Scientist: The target is a HicB-like antitoxin domain-containing protein from Cyanobacteriota, possibly just one domain of it: MQNIKTKRESLDYYLNLPYPITLYPEPEGGYVAEIKDLSGCLTQGETIEEIMENIADAKRLWIETAYELGDEIPLPSTVSK

The starting design is a 77-residue minibinder: QDEEKEELKEEFDELVEEMEKLIEENGIDDEELKKQIERIKEFFAREEDEEVERKIYKSVKNLIRLFIKLIKKKKKQ

Modelled complex:
């Protein structure tokens, strides 16, 4: 008998959740970005195009690594309420 | 093909060691970050797609660059 989620949601389920992204423009140019709901999901880039690509890659990496290793993946704060 | 993949794995291991050293030397004591680094290492070892491997490598380089930026800002205080 199971009371668990029976199966975890798919990887794609998490990859499509609306995790807020926080951007920090740097005074010397460039950007830092983080996803606060995914602790350790951080990156940097020099242009808007670069930082958006890099944070998407960082998000995918964070979620894929946690998923494959069976660790908990937090829901975004926009959903968990 | 196999030689290129083996070289990338060696480069990745060196890059991760550099990142871990930077974290330790600057007193960044964050258990969630350490867990993420271990996950990345394990995931990279299991990944067979070179394009994905290169994206992981790039992401670690970006983390190192980020830590350097943060360390420089911390020293201004």
């Amino acid at each position: 008998m199971q009371n668990i989620k029976t199966k975890r949601e798919s990887l794609d389920y998490y990859l499509n959740l609306p995790y807020p992204i926080t951007l920090y423009p740097e005074p010397e140019g460039g950007y830092v970005a983080e996803i606060k709901d995914l602790s350790g999901c951080l990156t940097q880039g020099e242009t808007i195009e670069e930082i958006m690509e890099n944070i998407a890659d960082a998000k995918r990496l964070w979620i894929e690594t946690a998923y494959e290793l069976g660790d908990e993946i937090p829901l975004p704060s926009t959903v968990s309420k | 093909q196999d030689e290129e993949k083996e070289e990338l794995k060696e480069e990745f291991d060196e890059l991760v060691e550099e990142m871990e050293k930077l974290i330790e030397e600057n007193g960044i004591d964050d258990e969630e970050l350490k867990k993420q680094i271990e996950r990345i290492k394990e995931f990279f070892a299991r990944e067979e797609d070179e394009e994905v491997e290169r994206k992981i490598y790039k992401s670690v380089k970006n983390l190192i660059r980020l830590f350097i930026k943060l360390i420089k800002k911390k020293k201004k205080q």

How does it sit?

Colleague: All structures and binding effects here are computed, not measured, and may be mistaken. Binder helix 2 lies against a target helix, with Q36 on target W62, I40 on target L61, and F43 across target L61, E64, T65 and E68. Binder R39 rests on target T65, A66 and L69 and forms a salt bridge with target D71.

Helix 3 meets the target's strands, placing L63 against target L42 and L66 against target V32 and Q44. Binder N62 and K69 hydrogen-bond to that glutamine, while binder K69 and K73 pair with target E46 and E26, respectively.

Scientist: With that as the template, what does L63V do?

Colleague: Predicted affinity falls. The leucine leans on target L42, and the shorter valine may not reach it, though this candidate cannot be placed reliably enough to tell.

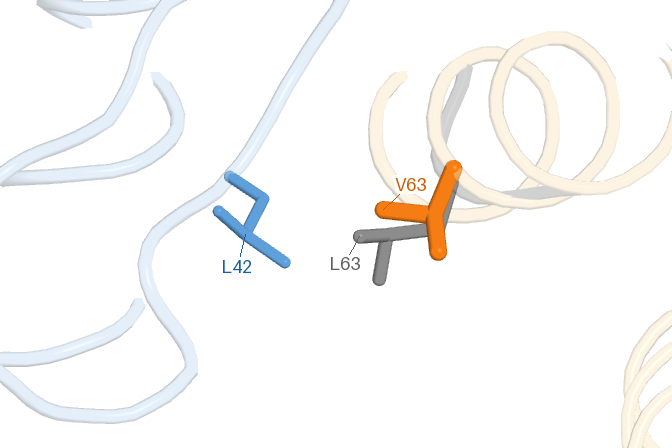
L63V beside target L42, with the old side chain gray, the new one orange and target residues blue. Dashes in these pictures mark polar contacts in a single prediction; the text counts only contacts that most of the models share.

Scientist: What about K72A, in helix 3?

Colleague: The score is about level. Neither lysine nor alanine keeps a contact with the target, which probably explains it. The template keeps K72.

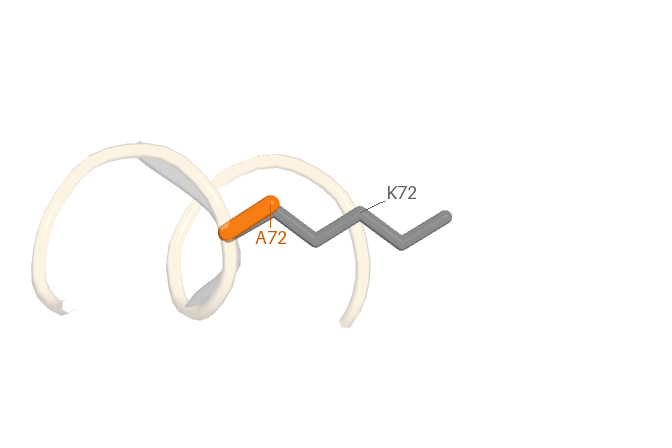
K72A, with no target residue near enough to draw.

Scientist: And S59N, in the same helix?

Colleague: The modelled interface improves. Serine only grazes target D57 and L61, whereas asparagine settles against L61, so its extra reach may help close a gap. N59 joins the template.

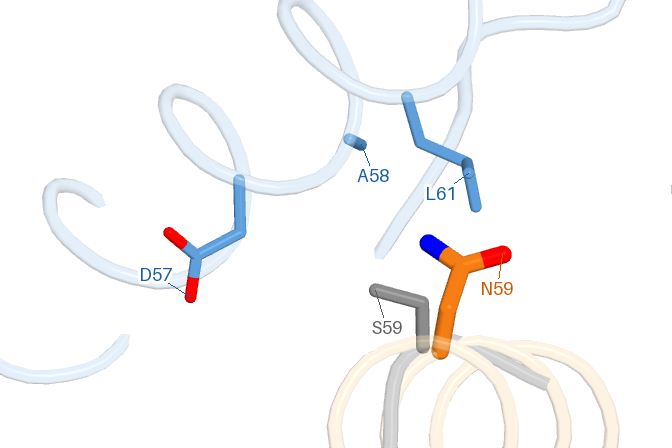
S59N with target D57, A58 and L61.

Scientist: How does K69Y fare?

Colleague: Predicted affinity falls sharply. The lysine hydrogen-bonds to target Q44 and the backbone of target G45, and pairs with target E46. The tyrosine candidate has no dependable placement, but a bulky, neutral ring seems unlikely to reproduce that network.

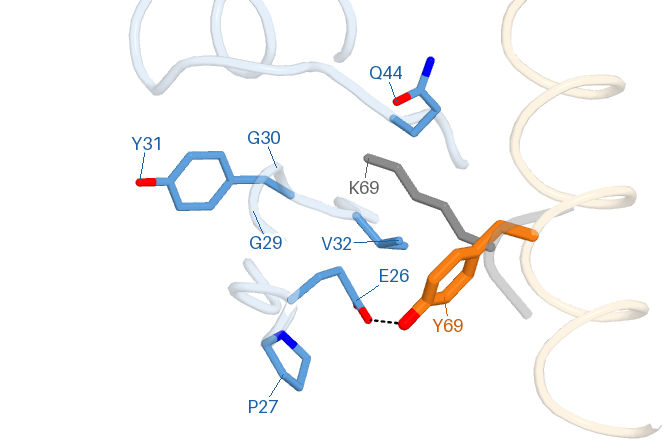
K69Y near target E26, Y31, V32 and Q44.

Scientist: What happens with L63I?

Colleague: It is far inferior by the score. Leucine sits against target L42, while isoleucine only brushes it. The two are equal in size, so shape may matter: like valine, isoleucine branches close to the backbone, which could fit poorly among the present neighbours.

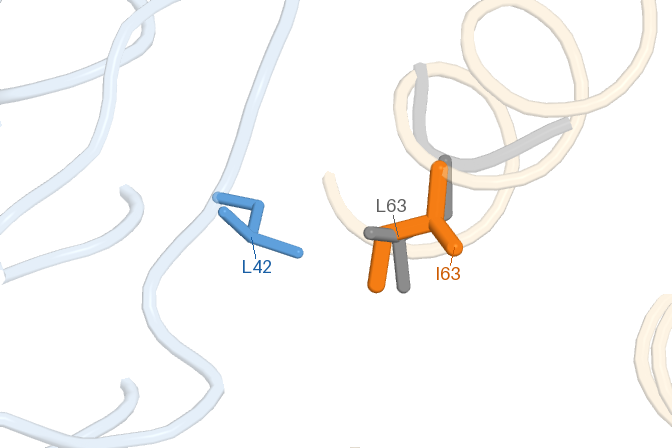
L63I beside target L42.

Scientist: And reversing a charge in helix 2, with E32R?

Colleague: Predicted affinity hardly moves, so the template stands. Both side chains lie against the target's loop residue S39, suggesting little preference for charge there. Binder L63 also loses its contact with target L42, at no evident net cost.

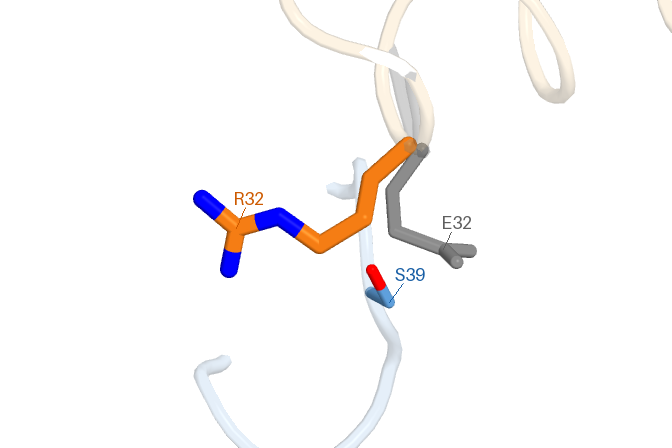
E32R beside target S39.

Scientist: What about the opposite reversal, K73E, in helix 3?

Colleague: The modelled interface is about as good as before. A salt bridge to target E26 gives way to a negative charge near target E26 and E28. That would normally repel, but water may screen the charges. K73 stays.

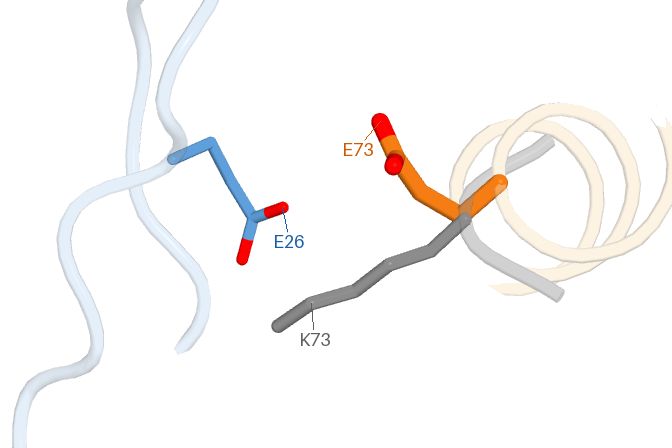
K73E with target E26.

Scientist: Suppose K58L and K69A come together.

Colleague: That candidate is expected to be a much weaker binder, and its position on the target is uncertain. In the template, binder K58 pairs with target E53, and binder K69 engages target Q44, G45 and E46. Nonpolar side chains cannot make those bonds, though neither edit can be blamed alone.

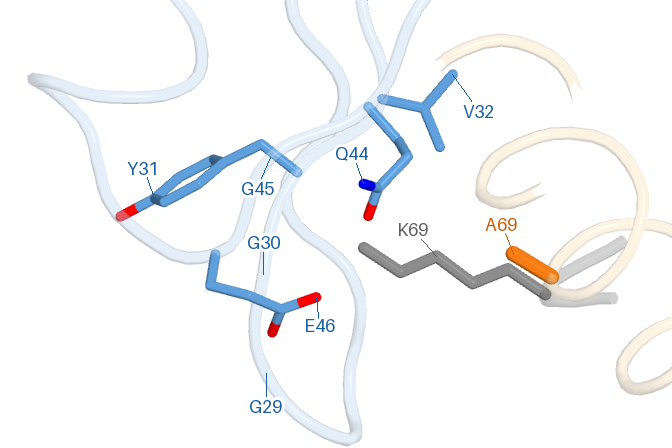
K69A laid onto the earlier design's pose, near target V32, Q44, G45 and E46.

Scientist: And R39A with R46Q, both in helix 2?

Colleague: The modelled interface deteriorates severely, leaving no trustworthy arrangement. Binder R39 lies along target T65 and L69 in the template, while binder R46 just skims target E68 and L69. Lost packing or lost positive charge could be responsible, and the two edits' effects cannot be separated.

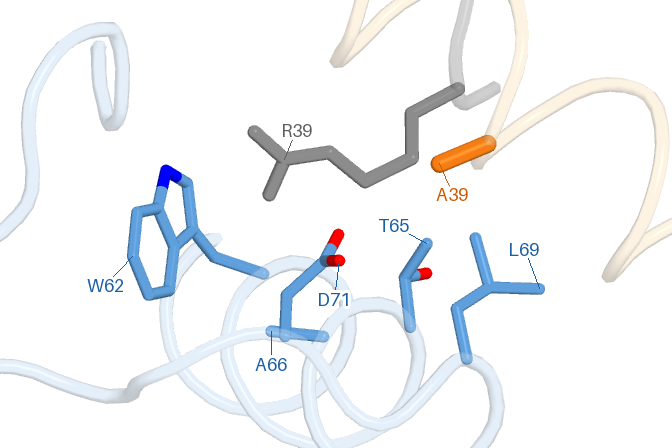
R39A with target W62, T65, A66, L69 and D71.

Scientist: What does L33F do in that helix?

Colleague: Predicted affinity falls steeply. Leucine hardly reaches target L42, whereas phenylalanine rests on target G40, and binder R39 gains packing against target D71. These contacts do not explain the loss. L33 stays.

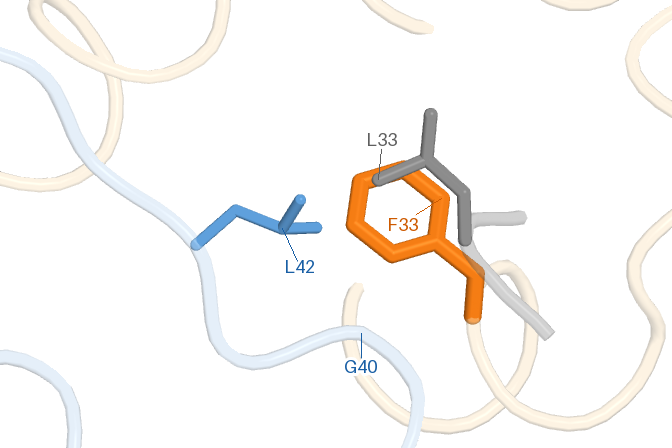
L33F near target G40 and L42.

Scientist: How about L63I together with L66V?

Colleague: The candidate roughly ties with the template and is not carried forward. Binder I63 only grazes target G40 and L42. Binder V66 keeps target V32 and Q44 but trades L42 for T43, and binder N62 gains packing and a hydrogen bond with that threonine. Since L63I alone is so costly, L66V appears to compensate, perhaps by letting the helix settle differently.

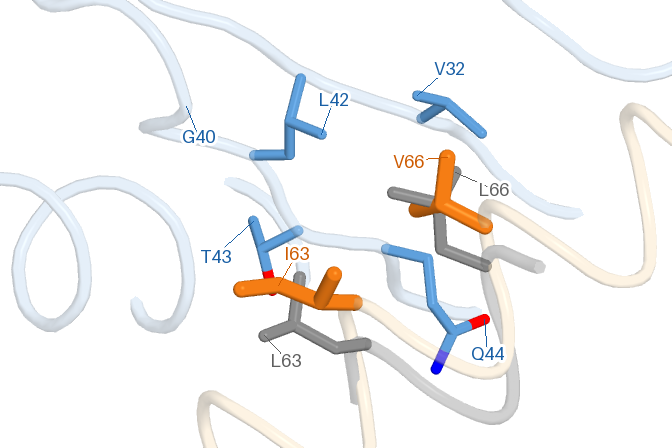
L66V and L63I with target V32, G40, L42, T43 and Q44.

Scientist: What comes of E32D with K55F?

Colleague: Predicted affinity rises, and both edits enter the template. Binder D32 touches target S39 just as the glutamate does. In helix 3, K55 has no lasting partner, but F55 lies against target D57, R60 and L61. Binder N59 also gains packing on target D57 and a hydrogen bond to the backbone of target A58.

In exchange, binder R39 leaves target T65, binder L63 leaves target L42, and binder K69 loses its hydrogen bond to target Q44. The ring covering more of the target helix is a plausible cause of the gain, but no candidate isolates it.

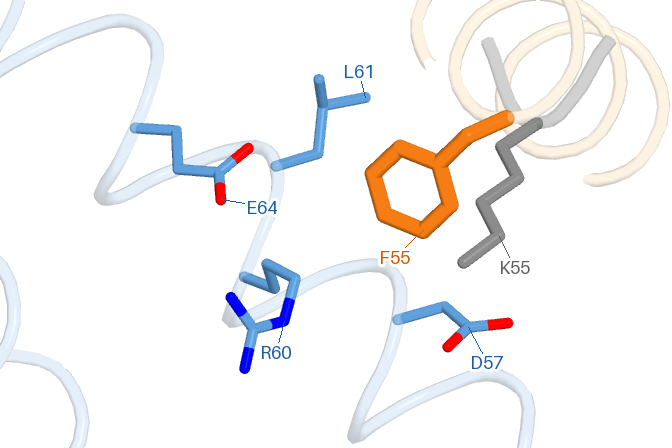
K55F with target D57, R60, L61 and E64.

Scientist: And L66D?

Colleague: It is greatly inferior by the score, with no convincing bound position. The leucine covers target V32, L42, T43 and Q44. Burying a charge against that partly hydrophobic strand surface is probably expensive, since aspartate must shed its water.

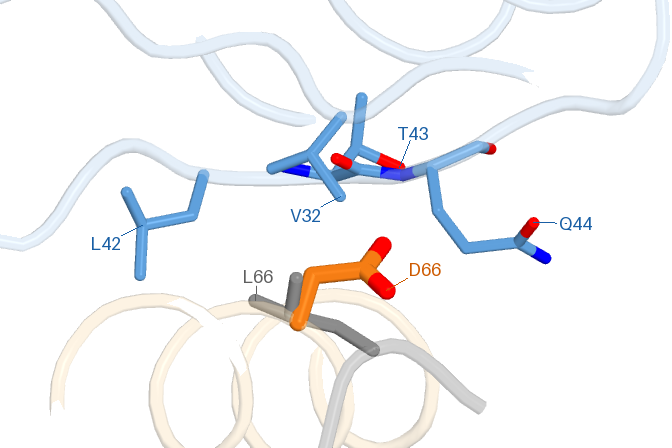
L66D with target V32, L42, T43 and Q44.

Scientist: What about D13S, in helix 1?

Colleague: Predicted affinity is essentially unchanged, and the template keeps D13. Neither residue engages the target in any sustained way.

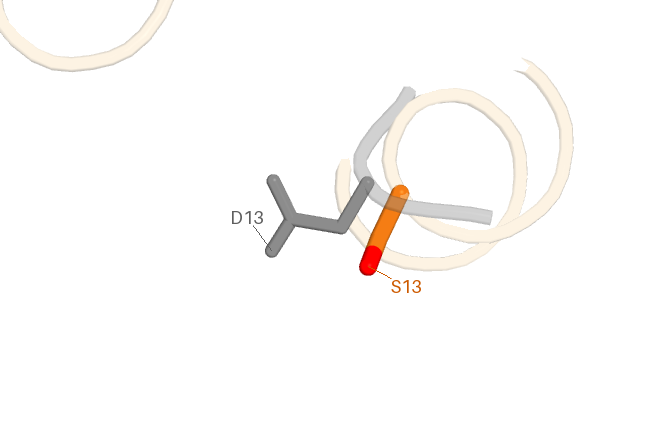
D13S, with no target residue within drawing range.

Scientist: And I56A, in helix 3?

Colleague: The modelled interface deteriorates greatly. Both residues make only glancing contact with target L61, and binder R39 even gains target A66, so the contacts offer no explanation. The isoleucine might brace the binder's own helices, but that is conjecture.

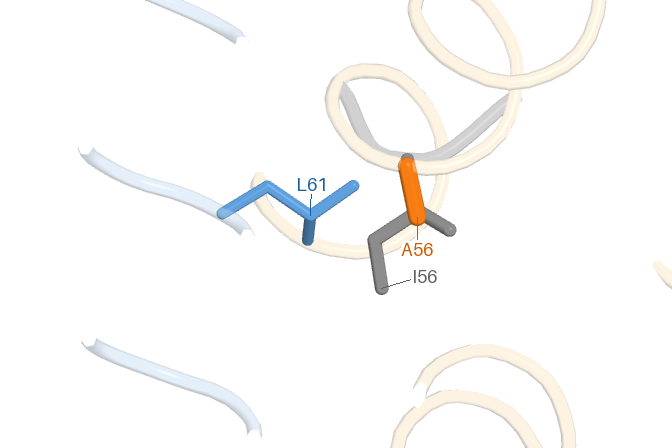
I56A beside target L61.

Scientist: How does L66F turn out?

Colleague: This candidate is expected to be a stronger binder and becomes the template. Phenylalanine meets the same target residues as leucine: V32, L42, T43 and Q44. Meanwhile, binder L63 regains target L42, and binder K69 now leans on target V32. The broad ring may fill the space over the strands more snugly.

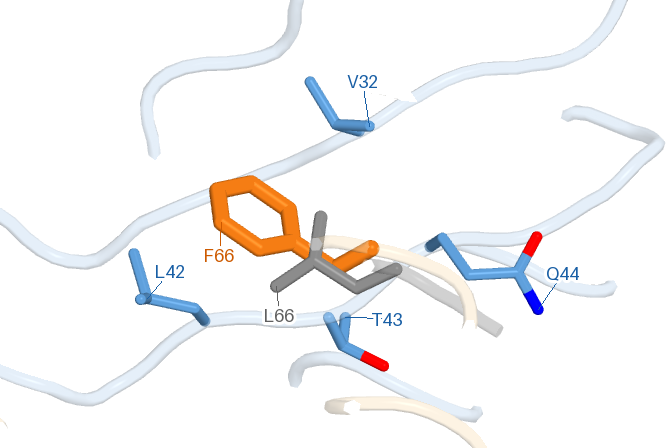
L66F with target V32, L42, T43 and Q44.

Scientist: What does R39K do?

Colleague: Predicted affinity falls a long way. Lysine keeps the salt bridge to target D71 and the contact with target L69, but lacks arginine's packing on target W62 and T65. Binder F43 also loses target E64, and binder N62 its hydrogen bond to target Q44. Charge alone seems insufficient, and arginine's flat guanidinium group may provide the fit. R39 stays.

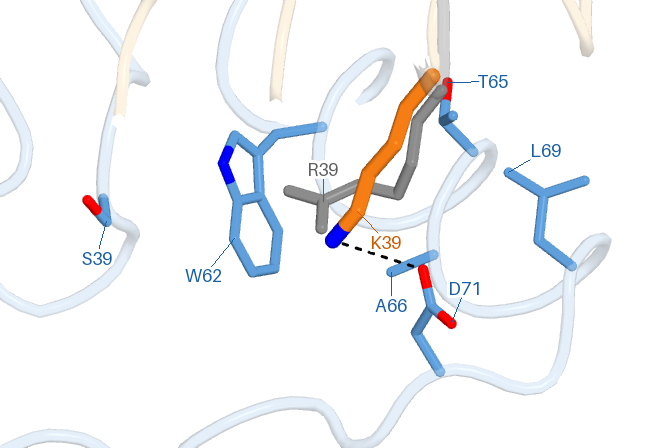
R39K near target W62, T65, L69 and D71.

Scientist: Which design is best overall?

Colleague: The one carrying E32D, K55F, S59N and L66F. It is far superior to the start by the score, and its interface is predicted with confidence: QDEEKEELKEEFDELVEEMEKLIEENGIDDEDLKKQIERIKEFFAREEDEEVERFIYKNVKNLIRFFIKLIKKKKKQ

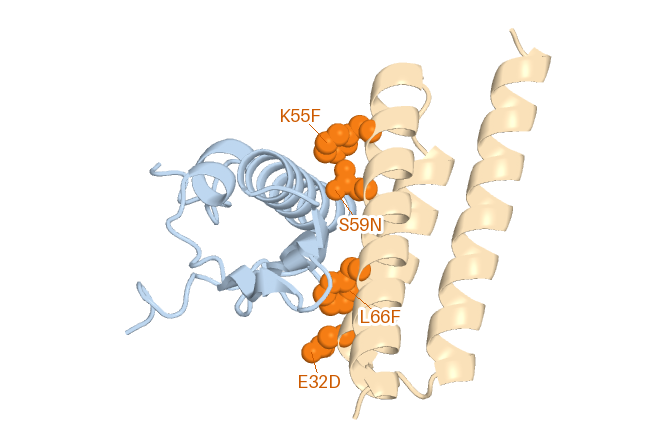
The final complex, with the target pale blue, the binder pale orange and side chains that differ from the start as orange spheres.

Scientist: So what does this target want from a binder?

Colleague: The predictions favor covering both its helix and its strands. Around target L61, that means hydrophobic binder residues I40 and F43, asparagine over serine at 59, and probably an aromatic ring at 55, though that edit comes paired with E32D. Binder position 39 favors arginine, which combines packing with a salt bridge to target D71.

Over the strands, the predictions favor phenylalanine at binder position 66, leucine at 63, and lysine at 69 to reach target Q44 and E46. Binder positions 13, 32, 72 and 73 tolerate the replacements seen here.

They argue against aspartate at binder position 66, tyrosine at 69, lysine at 39, and valine or isoleucine at 63 as a lone edit. They also favor keeping binder L33 and I56, where a larger ring and a smaller side chain, respectively, are costly despite little direct contact with the target.